Optimizing an antibody Fv against PTS Lac IIA from Bombilactobacillus mellifer, edit by edit

Target, PTS Lac IIA (possibly one domain of the protein): MAAIPTHLEILMGLIITGCNAKGAAFEAIKAAKKQNFVQALQKLQESDQFLSQAQQTQSQMLTETVAKKQSTVTFLMIHAQDHLMNARTFRDLAGELVDVYQQLLDHSN
Starting antibody Fv, heavy and light variable domains: VH: EVQLQQSGAELVRPGASVKLSCTTSGFDSTRLYVHWVKQRPEQGLEWIGRLDVHYDDTKYDPKFQGKATITVDTSSNTAYLHLSSLTSEDTAVYYCDGYERHSGISYWGPGTSVTVSS VL: DIVMTQSPSSLTVTTGEKVTMTCKSSQSLQRGKDDGSWLTWYQQKPGQSPKLLIYWASIRDSGVPDRFTGSGSGTDFTLSISGVQAEDLAVYYCQNRLTSPRTFGAGTKLELK

Predicted starting complex, target first:
Amino acid sequence: MAAIPTHLEILMGLIITGCNAKGAAFEAIKAAKKQNFVQALQKLQESDQFLSQAQQTQSQMLTETVAKKQSTVTFLMIHAQDHLMNARTFRDLAGELVDVYQQLLDHSN
Amino acid sequence: EVQLQQSGAELVRPGASVKLSCTTSGFDSTRLYVHWVKQRPEQGLEWIGRLDVHYDDTKYDPKFQGKATITVDTSSNTAYLHLSSLTSEDTAVYYCDGYERHSGISYWGPGTSVTVSS
Amino acid sequence: DIVMTQSPSSLTVTTGEKVTMTCKSSQSLQRGKDDGSWLTWYQQKPGQSPKLLIYWASIRDSGVPDRFTGSGSGTDFTLSISGVQAEDLAVYYCQNRLTSPRTFGAGTKLELK
Repeated sequence: MAAIPTHLEILMGLIITGCNAKGAAFEAIKAAKKQNFVQALQKLQESDQFLSQAQQTQSQMLTETVAKKQSTVTFLMIHAQDHLMNARTFRDLAGELVDVYQQLLDHSN
Repeated sequence: EVQLQQSGAELVRPGASVKLSCTTSGFDSTRLYVHWVKQRPEQGLEWIGRLDVHYDDTKYDPKFQGKATITVDTSSNTAYLHLSSLTSEDTAVYYCDGYERHSGISYWGPGTSVTVSS
Repeated sequence: DIVMTQSPSSLTVTTGEKVTMTCKSSQSLQRGKDDGSWLTWYQQKPGQSPKLLIYWASIRDSGVPDRFTGSGSGTDFTLSISGVQAEDLAVYYCQNRLTSPRTFGAGTKLELK
């Protein structure tokens, strides 16, 4: 496999990792609805791990793009970035929803 | 890298006030809680209260209401513990503890020694 | 307020022995239908600040040796050290992380012969 397929693989990997981050955040909400709050927090940790992985991958891709003087923005790059931002937003809101479910049950915090 | 830095030791007279600082780095400030903990000489740990940095919201142990006030300066990532009307009972090491919401993980500062002596 | 009761107050053991200490809360540290409990264990070595050891009753913090094991749920919690090392000389505290005030136990002092 050549370096050109590696660039496409990186962008597809960002989309998949964003999906995984969003999926984990959604599982956190589902766990909180069932009052399984430790499980909910573990799912938020998983979501954060996926987001951290995605951010690390973005940083590596940017460094390589600058080094190779490749600056063309593609629709796939835009789509991957939008998807990742959506996952970050969803994760942040999922965290707030978990807090709401905890507060509905008790006087936490 | 996560770090907490605390202000230096204080020697103060009874009846005075003191303001202790805790500067944080490496945390996501939108999720950061800062807890304050008191440890008297050769004694255990007492929870004073906590600050939600993002919302500038505080909760205190009732035993410390009127004694302790927790504030934050977000521009410098510094939380403060203000102790008023000091007595010998306030002689202790005061720790700050950084905790990101939902993480379960806390990081402790090195502590600030306060000695109240007449 | 939730009262945290630790026992024993002190232990003297030799290197390589297994140590077990307990922490009891006056109220359950479970929230709702949690499969875990909101209890944290800290290690405080002489002259140092406390260090996180175990959170959510049983999860070791990064870098904590496998010889440290947290267990229990509800109101009864145990910290075990299999094969105590010289570096484990410390006071061990449990803390309620469920509700404010976030009260601590009085500590268990581990001494080595």

Proteins of this family carry phosphate in bacterial lactose uptake. Nothing below was measured at the bench: structures and binding outcomes alike are computed predictions. Residues are numbered sequentially along each chain, not by an antibody scheme.

The site is mostly helical and has two characters. Target Phe37, Val38, Leu41 and Leu44 form a greasy patch, while target Asp48, Asp92, Glu96, Asp99 and Asp106 supply negative charge, with target Arg91 a positive exception among them. In the starting model, light Trp38 and Trp56 cover the greasy patch. Heavy Arg31 and Arg101 and light Arg31 pair with the acids, and heavy His102 sits between the two regions, against Leu41, Leu44, Gly95 and Asp99.

1. The edit is heavy Lys59Thr / light Asp34Leu. Heavy Lys59, in CDR-H2, has no steady target contact. Light Asp34, in CDR-L1, shares a backbone hydrogen bond with target Gln35, and its side chain bonds to the backbone of target Phe37 and Val38. What follows for binding is a predicted impairment, so the starting design stays the current lead. Leu34 only grazes Lys34, Gln35 and Asn36. Neighboring light Asp35 picks up the bonds to Phe37 and Val38, but light Lys33 and heavy Ser103 lose theirs to Gln35 and Gln45. Leucine cannot replace aspartate's polar side-chain bonds, which may be part of the cost.

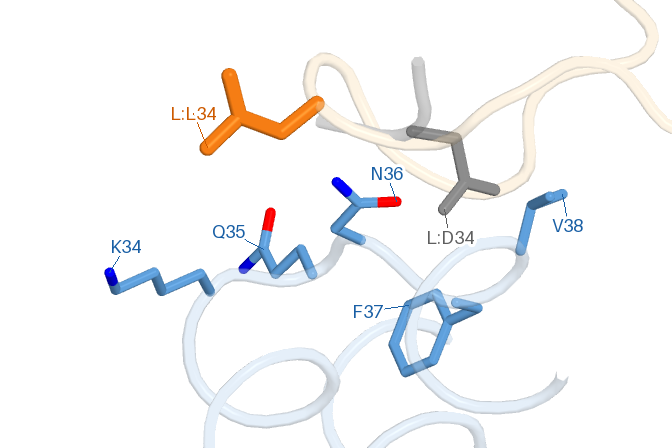
Light Asp34Leu, with the old side chain in gray, the new one in orange and target Lys34, Gln35, Asn36, Phe37 and Val38 in blue. These views use one predicted model apiece and draw its polar contacts as dashes; some don't hold up in repeat predictions, and the text doesn't count them.

2. The edit is light Arg31His / Ser100Asp. Light Arg31, in CDR-L1, lies against target Phe37 and Gln102 and forms a salt bridge with target Asp106. Light Ser100, in CDR-L3, has no steady contact. Carrying these edits, the binder is expected to attach to the target with about equal firmness, and the current lead stays. His31 gives up the salt bridge but rests on Phe37 and Leu105 and hydrogen-bonds to Gln102. Those contacts may offset the lost charge pairing; Asp100 still touches nothing steadily.

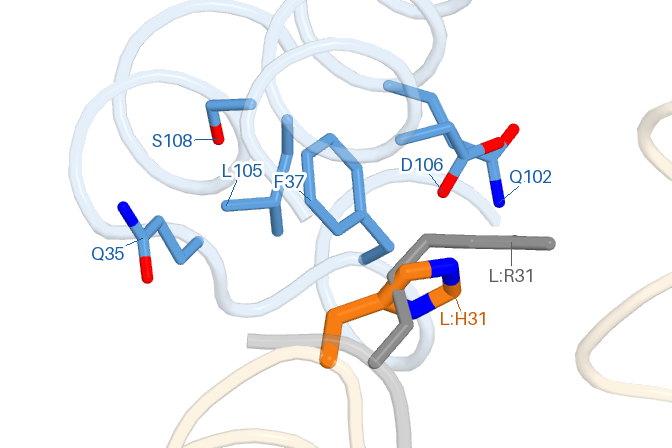
Light Arg31His beside target Gln35, Phe37, Gln102, Leu105, Asp106 and Ser108.

3. The edit is heavy Ser106Asp / light Asp34Asn. Heavy Ser106, in CDR-H3, makes no steady contact, while light Asp34 has the bonds to Gln35, Phe37 and Val38 described in trial 1. One would expect this variant, compared with the current lead, to bind the target more tightly, and it becomes the new lead. Asn34 now bonds to the backbone of target Lys34, and light Asp35 takes over bonds to Gln35 and Phe37. Asparagine stays polar, which may help the loop keep its grip. Heavy Asp106 gains no contact, and the two edits' shares cannot be separated.

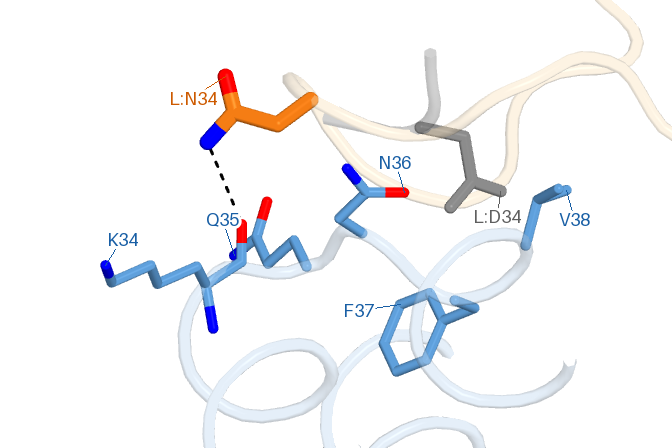
Light Asp34Asn with target Lys34, Gln35, Asn36, Phe37 and Val38.

4. The edit is light Trp38Phe, alone. Trp38, in CDR-L1, lies on target Phe37, Val38 and Leu41. The predicted consequence for binding is an enhancement, and Phe38 is carried forward. The smaller ring covers the same three residues, so the aromatic contact survives the loss of bulk. Light Tyr55 also gains a hydrogen bond to target Gln45, which may contribute, although light Asn34 and Asp35 each lose a backbone-directed bond.

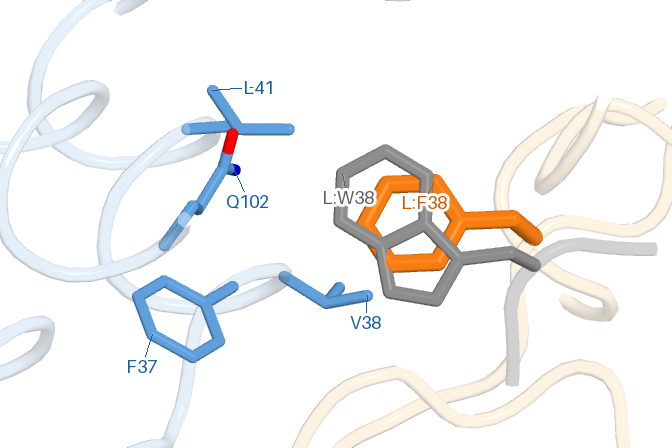
Light Trp38Phe with target Phe37, Val38, Leu41 and Gln102.

5. The edit is heavy Arg101Val / light Trp56Leu. Heavy Arg101, in CDR-H3, forms salt bridges with target Glu96 and Asp99. Light Trp56, in CDR-L2, covers target Val38, Leu41, Gln42 and Gln45. With both edits, the binder is predicted to attach far less firmly, and the current lead stays. The model gives no binding pose reliable enough to read new contacts from. Valine removes a positive charge facing two acids, and leucine removes a broad aromatic surface; either could be responsible.

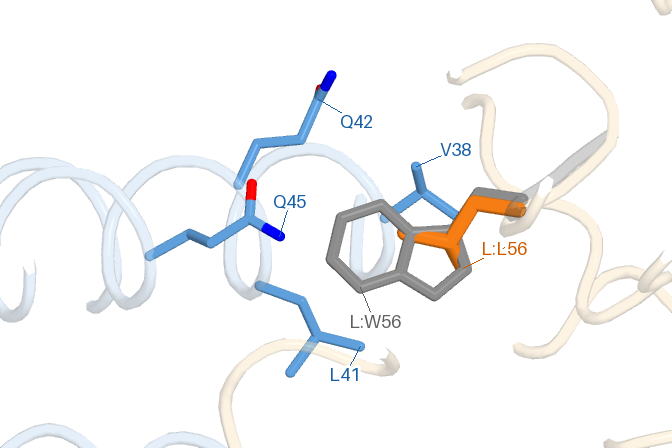
Light Trp56Leu, laid onto the earlier design's pose, with target Val38, Leu41, Gln42 and Gln45.

6. The edit is heavy Tyr33Ile / light Asn34Asp. Heavy Tyr33, in CDR-H1, has no steady contact, and light Asn34 now only brushes target Asn36. The second edit restores the starting residue. One would expect this variant to bind more tightly than the current lead, and it takes over. Neither new side chain gains a firm contact. Elsewhere, heavy Tyr55 gains a hydrogen bond to target Glu96 while heavy Arg101 loses its salt bridge there. The contacts do not clearly explain the gain.

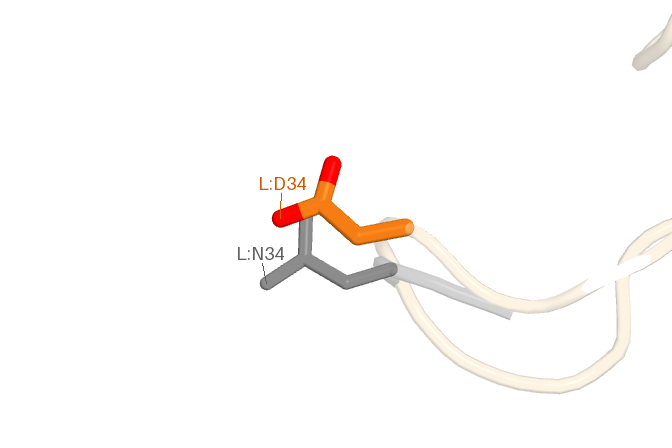
Light Asn34Asp, with no target residue close enough to be drawn.

7. The edit is heavy Arg101Phe / Ile105His, both in CDR-H3. In the current lead, Arg101 sits loosely near target Arg91 and Asp99, and Ile105 makes slight contact with target Gln45. What follows for binding is a large predicted impairment, so neither edit is kept. No trustworthy pose emerges. Phenylalanine takes away a positive charge in an acidic neighborhood, a plausible part of the loss, but His105 may share the blame.

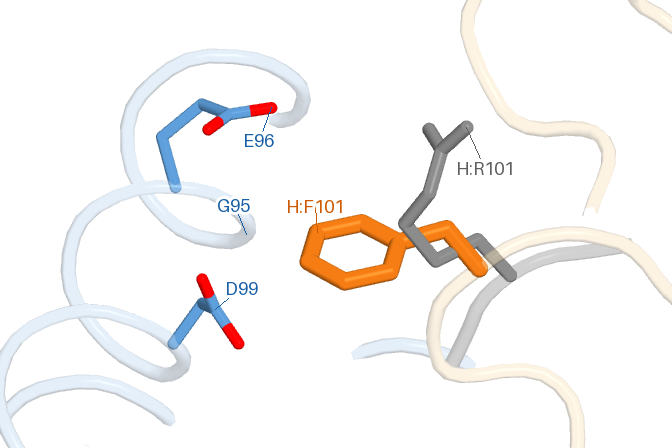
Heavy Arg101Phe with target Gly95, Glu96 and Asp99.

8. The edit is light Asp34His / Phe38Ile. Asp34 grazes target Asn36, and Phe38 lies on target Phe37, Val38 and Leu41. Carrying both, the binder is predicted to hold the target much less firmly, and the current lead stays. His34 has no steady contact, and Ile38 only skims Val38 and Leu41, its contact with Phe37 gone. Isoleucine is greasy but lacks a flat ring, which may matter here; the pairing leaves His34's share unknown.

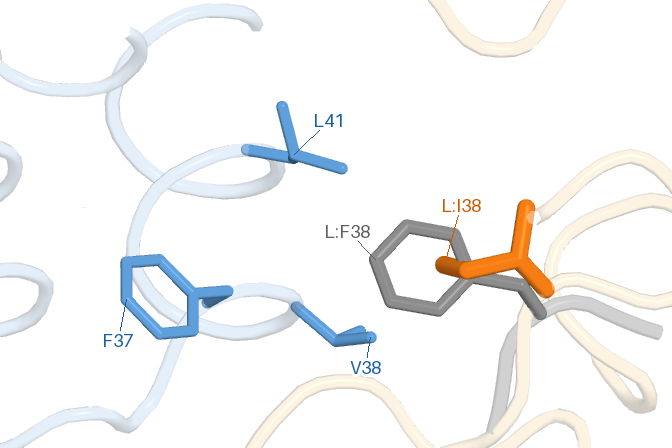
Light Phe38Ile with target Phe37, Val38 and Leu41.

9. The edit is light Ser37Asp / Ile59Thr. Ser37, in CDR-L1, lightly touches target Val38, and Ile59, in CDR-L2, lightly touches target Gln42. One would expect this variant to bind just about as tightly as the current lead, which stays in place. Asp37 and Thr59 keep the same slight contacts. Both positions probably sit too far out for these changes of polarity to count for much.

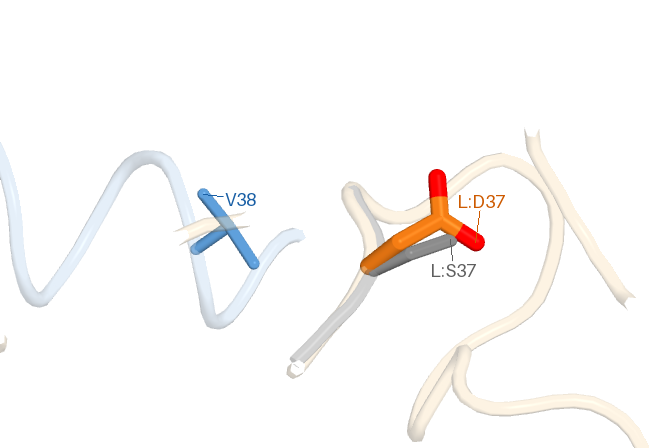
Light Ser37Asp with target Val38.

10. The edit is light Asp34Tyr / Trp56Phe. Asp34 sits loosely by target Asn36, while Trp56 covers target Val38, Leu41 and Gln42. The predicted result for binding is a severe impairment, and the current lead stays. Again there is no dependable pose. Phenylalanine is aromatic but smaller than tryptophan, so lost coverage is one possible reason; the bulky Tyr34 is another.

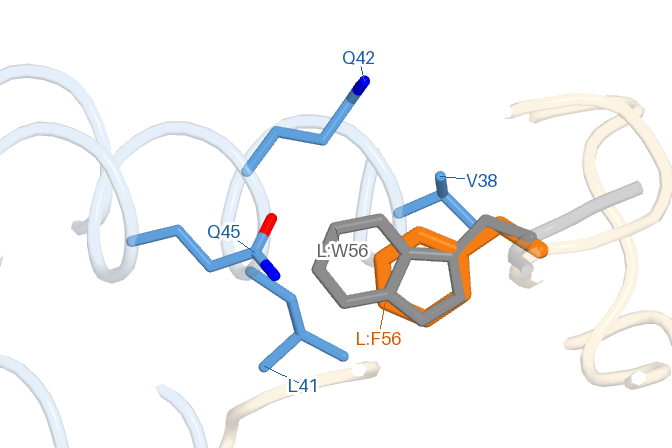
Light Trp56Phe with target Val38, Leu41, Gln42 and Gln45.

11. The edit is heavy Tyr55Leu / light Asp35Ile. Heavy Tyr55, in CDR-H2, hydrogen-bonds to target Glu96. Light Asp35, in CDR-L1, lies against target Asn36 and Phe37 and bonds to the backbone of Phe37 and Val38. With these edits, the binder is expected to attach far less firmly, and the current lead stays. Neither new side chain makes a steady contact. Light Lys33 and Asp34 gain backbone bonds to Gln35, apparently too little to compensate. Both replacements lack the polar groups that made the lost bonds, a likely reason, though not one that can be assigned to either edit.

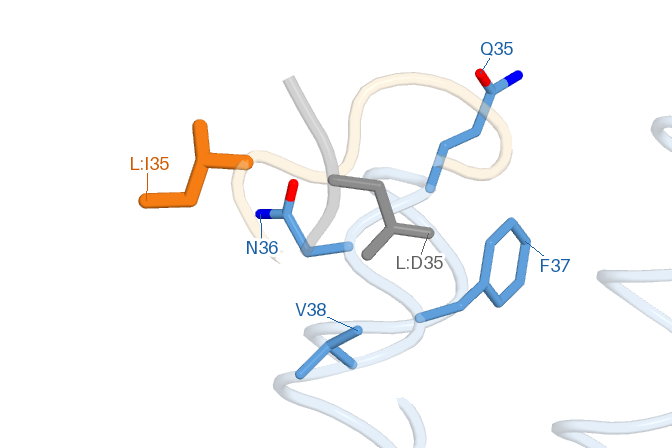
Light Asp35Ile with target Gln35, Asn36, Phe37 and Val38.

12. The edit is heavy Arg31Asn / light Trp56Tyr. Heavy Arg31, in CDR-H1, forms salt bridges with target Asp48 and Asp92 and also lies against target Arg91, despite the like charge. Light Trp56 covers Val38, Leu41 and Gln42. One would expect this variant to bind much more weakly than the current lead, which stays. The pose cannot be trusted. Asparagine has no charge to pair with the two acids, which may weigh heavily, but Tyr56 changes the greasy contact too.

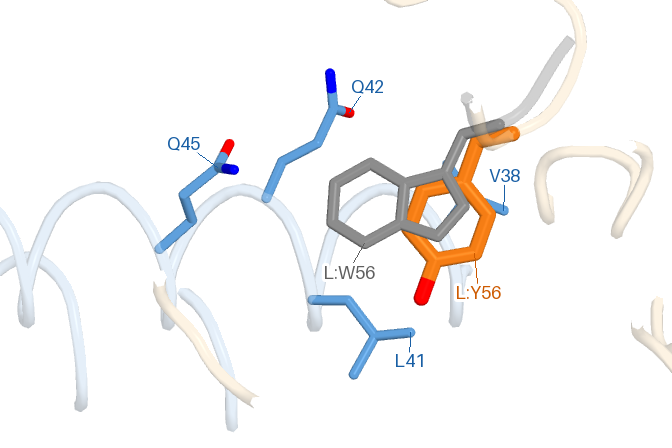
Light Trp56Tyr, laid onto the earlier design's pose, with target Val38, Leu41, Gln42 and Gln45.

13. The edit is heavy Arg101Glu, alone. Arg101 sits loosely near target Arg91 and Asp99. What follows for binding is a predicted impairment, plain rather than drastic, and the current lead stays. Glu101 places a negative charge near Asp99, and heavy His102 loses its bond to the backbone of Gly95 and its packing on Asp99. Repulsion between like charges is the likely reason.

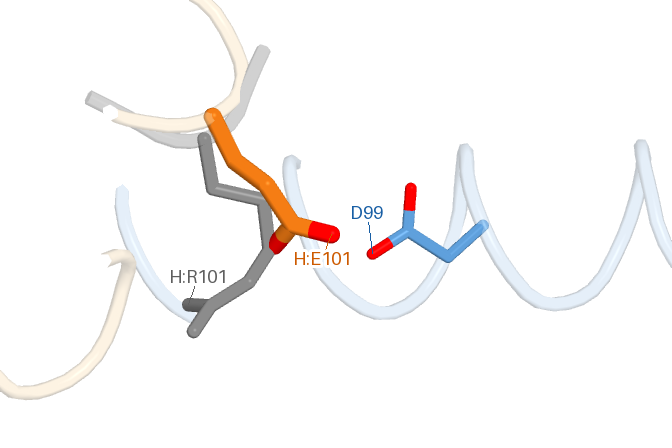
Heavy Arg101Glu with target Asp99.

14. The edit is heavy Arg31Leu, alone. Arg31 holds the salt bridges to target Asp48 and Asp92. Carrying this edit, the binder is predicted to attach far less firmly, and the current lead stays. Leu31 has no steady contact, the whole pose shifts, and heavy Tyr55 loses its bond to Glu96. An uncharged side chain cannot pair with the two acids, which probably explains much of the loss.

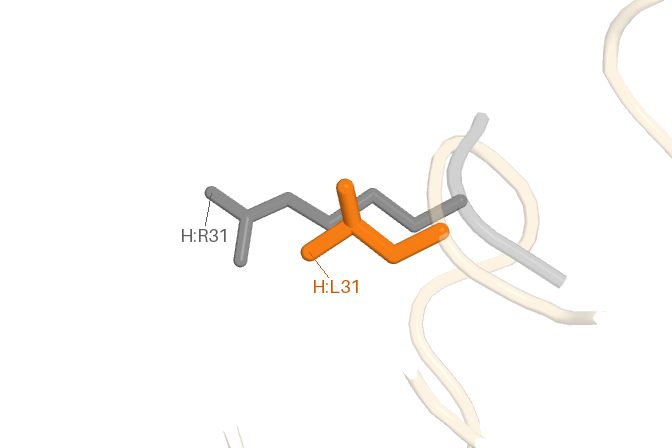
Heavy Arg31Leu, with the old binder laid onto the new pose and no target residue close enough to be drawn.

15. The edit is heavy Arg101Met, alone. Arg101 has the same loose contacts with Arg91 and Asp99. One would expect this variant to bind far more weakly than the current lead, which stays. No reliable pose results. Methionine is long but uncharged, so losing the positive charge may hurt. Charge alone, however, does not explain why it fares worse than glutamate.

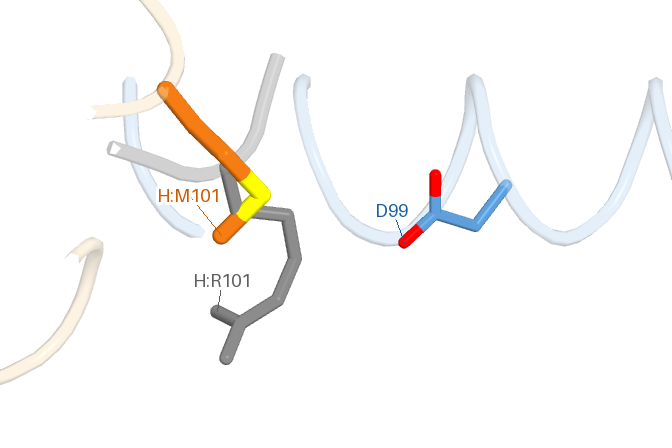
Heavy Arg101Met, laid onto the earlier design's pose, with target Asp99.

The overall best is therefore the design from trial 6, which differs from the start by heavy Tyr33Ile and Ser106Asp and light Trp38Phe. It is predicted to bind far better than the starting design, with moderate confidence in its modelled interface.

Final design: VH: EVQLQQSGAELVRPGASVKLSCTTSGFDSTRLIVHWVKQRPEQGLEWIGRLDVHYDDTKYDPKFQGKATITVDTSSNTAYLHLSSLTSEDTAVYYCDGYERHSGIDYWGPGTSVTVSS VL: DIVMTQSPSSLTVTTGEKVTMTCKSSQSLQRGKDDGSFLTWYQQKPGQSPKLLIYWASIRDSGVPDRFTGSGSGTDFTLSISGVQAEDLAVYYCQNRLTSPRTFGAGTKLELK

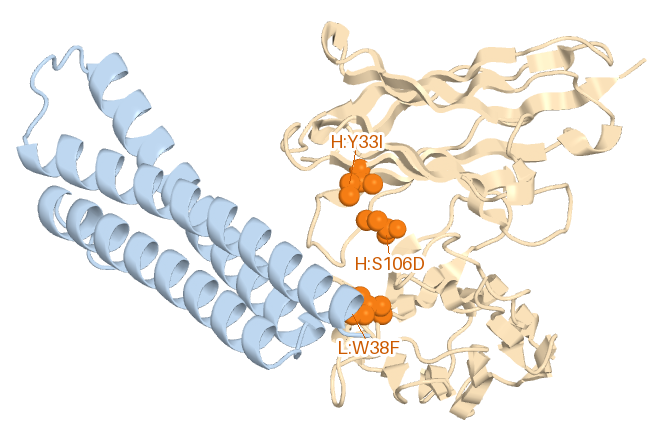
The whole final complex, with the target in pale blue, the binder in pale orange and the side chains that differ from the start as orange spheres.

What does this target want from a binder? On the acidic side, the predictions favor arginine at heavy 31, facing Asp48 and Asp92: leucine alone is costly there, and asparagine fails in company. They also favor arginine at heavy 101, where glutamate and methionine each hurt alone, and valine and phenylalanine fail in pairs. Heavy Tyr55 and His102 add polar contacts with Glu96, Gly95 and Asp99, but Tyr55 is changed only alongside another edit and His102 never is.

On the greasy side, the predictions favor a flat aromatic ring at light 38, with phenylalanine better than tryptophan; isoleucine does badly, though paired with another edit. Tryptophan looks best at light 56, since leucine, phenylalanine and tyrosine all accompany large losses, but none is tested alone. Between the two, light 34 seems to suit a small polar residue, aspartate or asparagine, and light Asp35 appears worth keeping for its bonds to the target backbone. Both readings rest on paired edits. Light 31, 37 and 59 look more forgiving.

What to avoid, then, is removing positive charge opposite the acids, adding negative charge beside Asp99, or trading the aromatic rings over Val38 and Leu41 for smaller aliphatic ones. Heavy Ile33 and Asp106 accompany gains without touching the target steadily, so their benefit remains unexplained.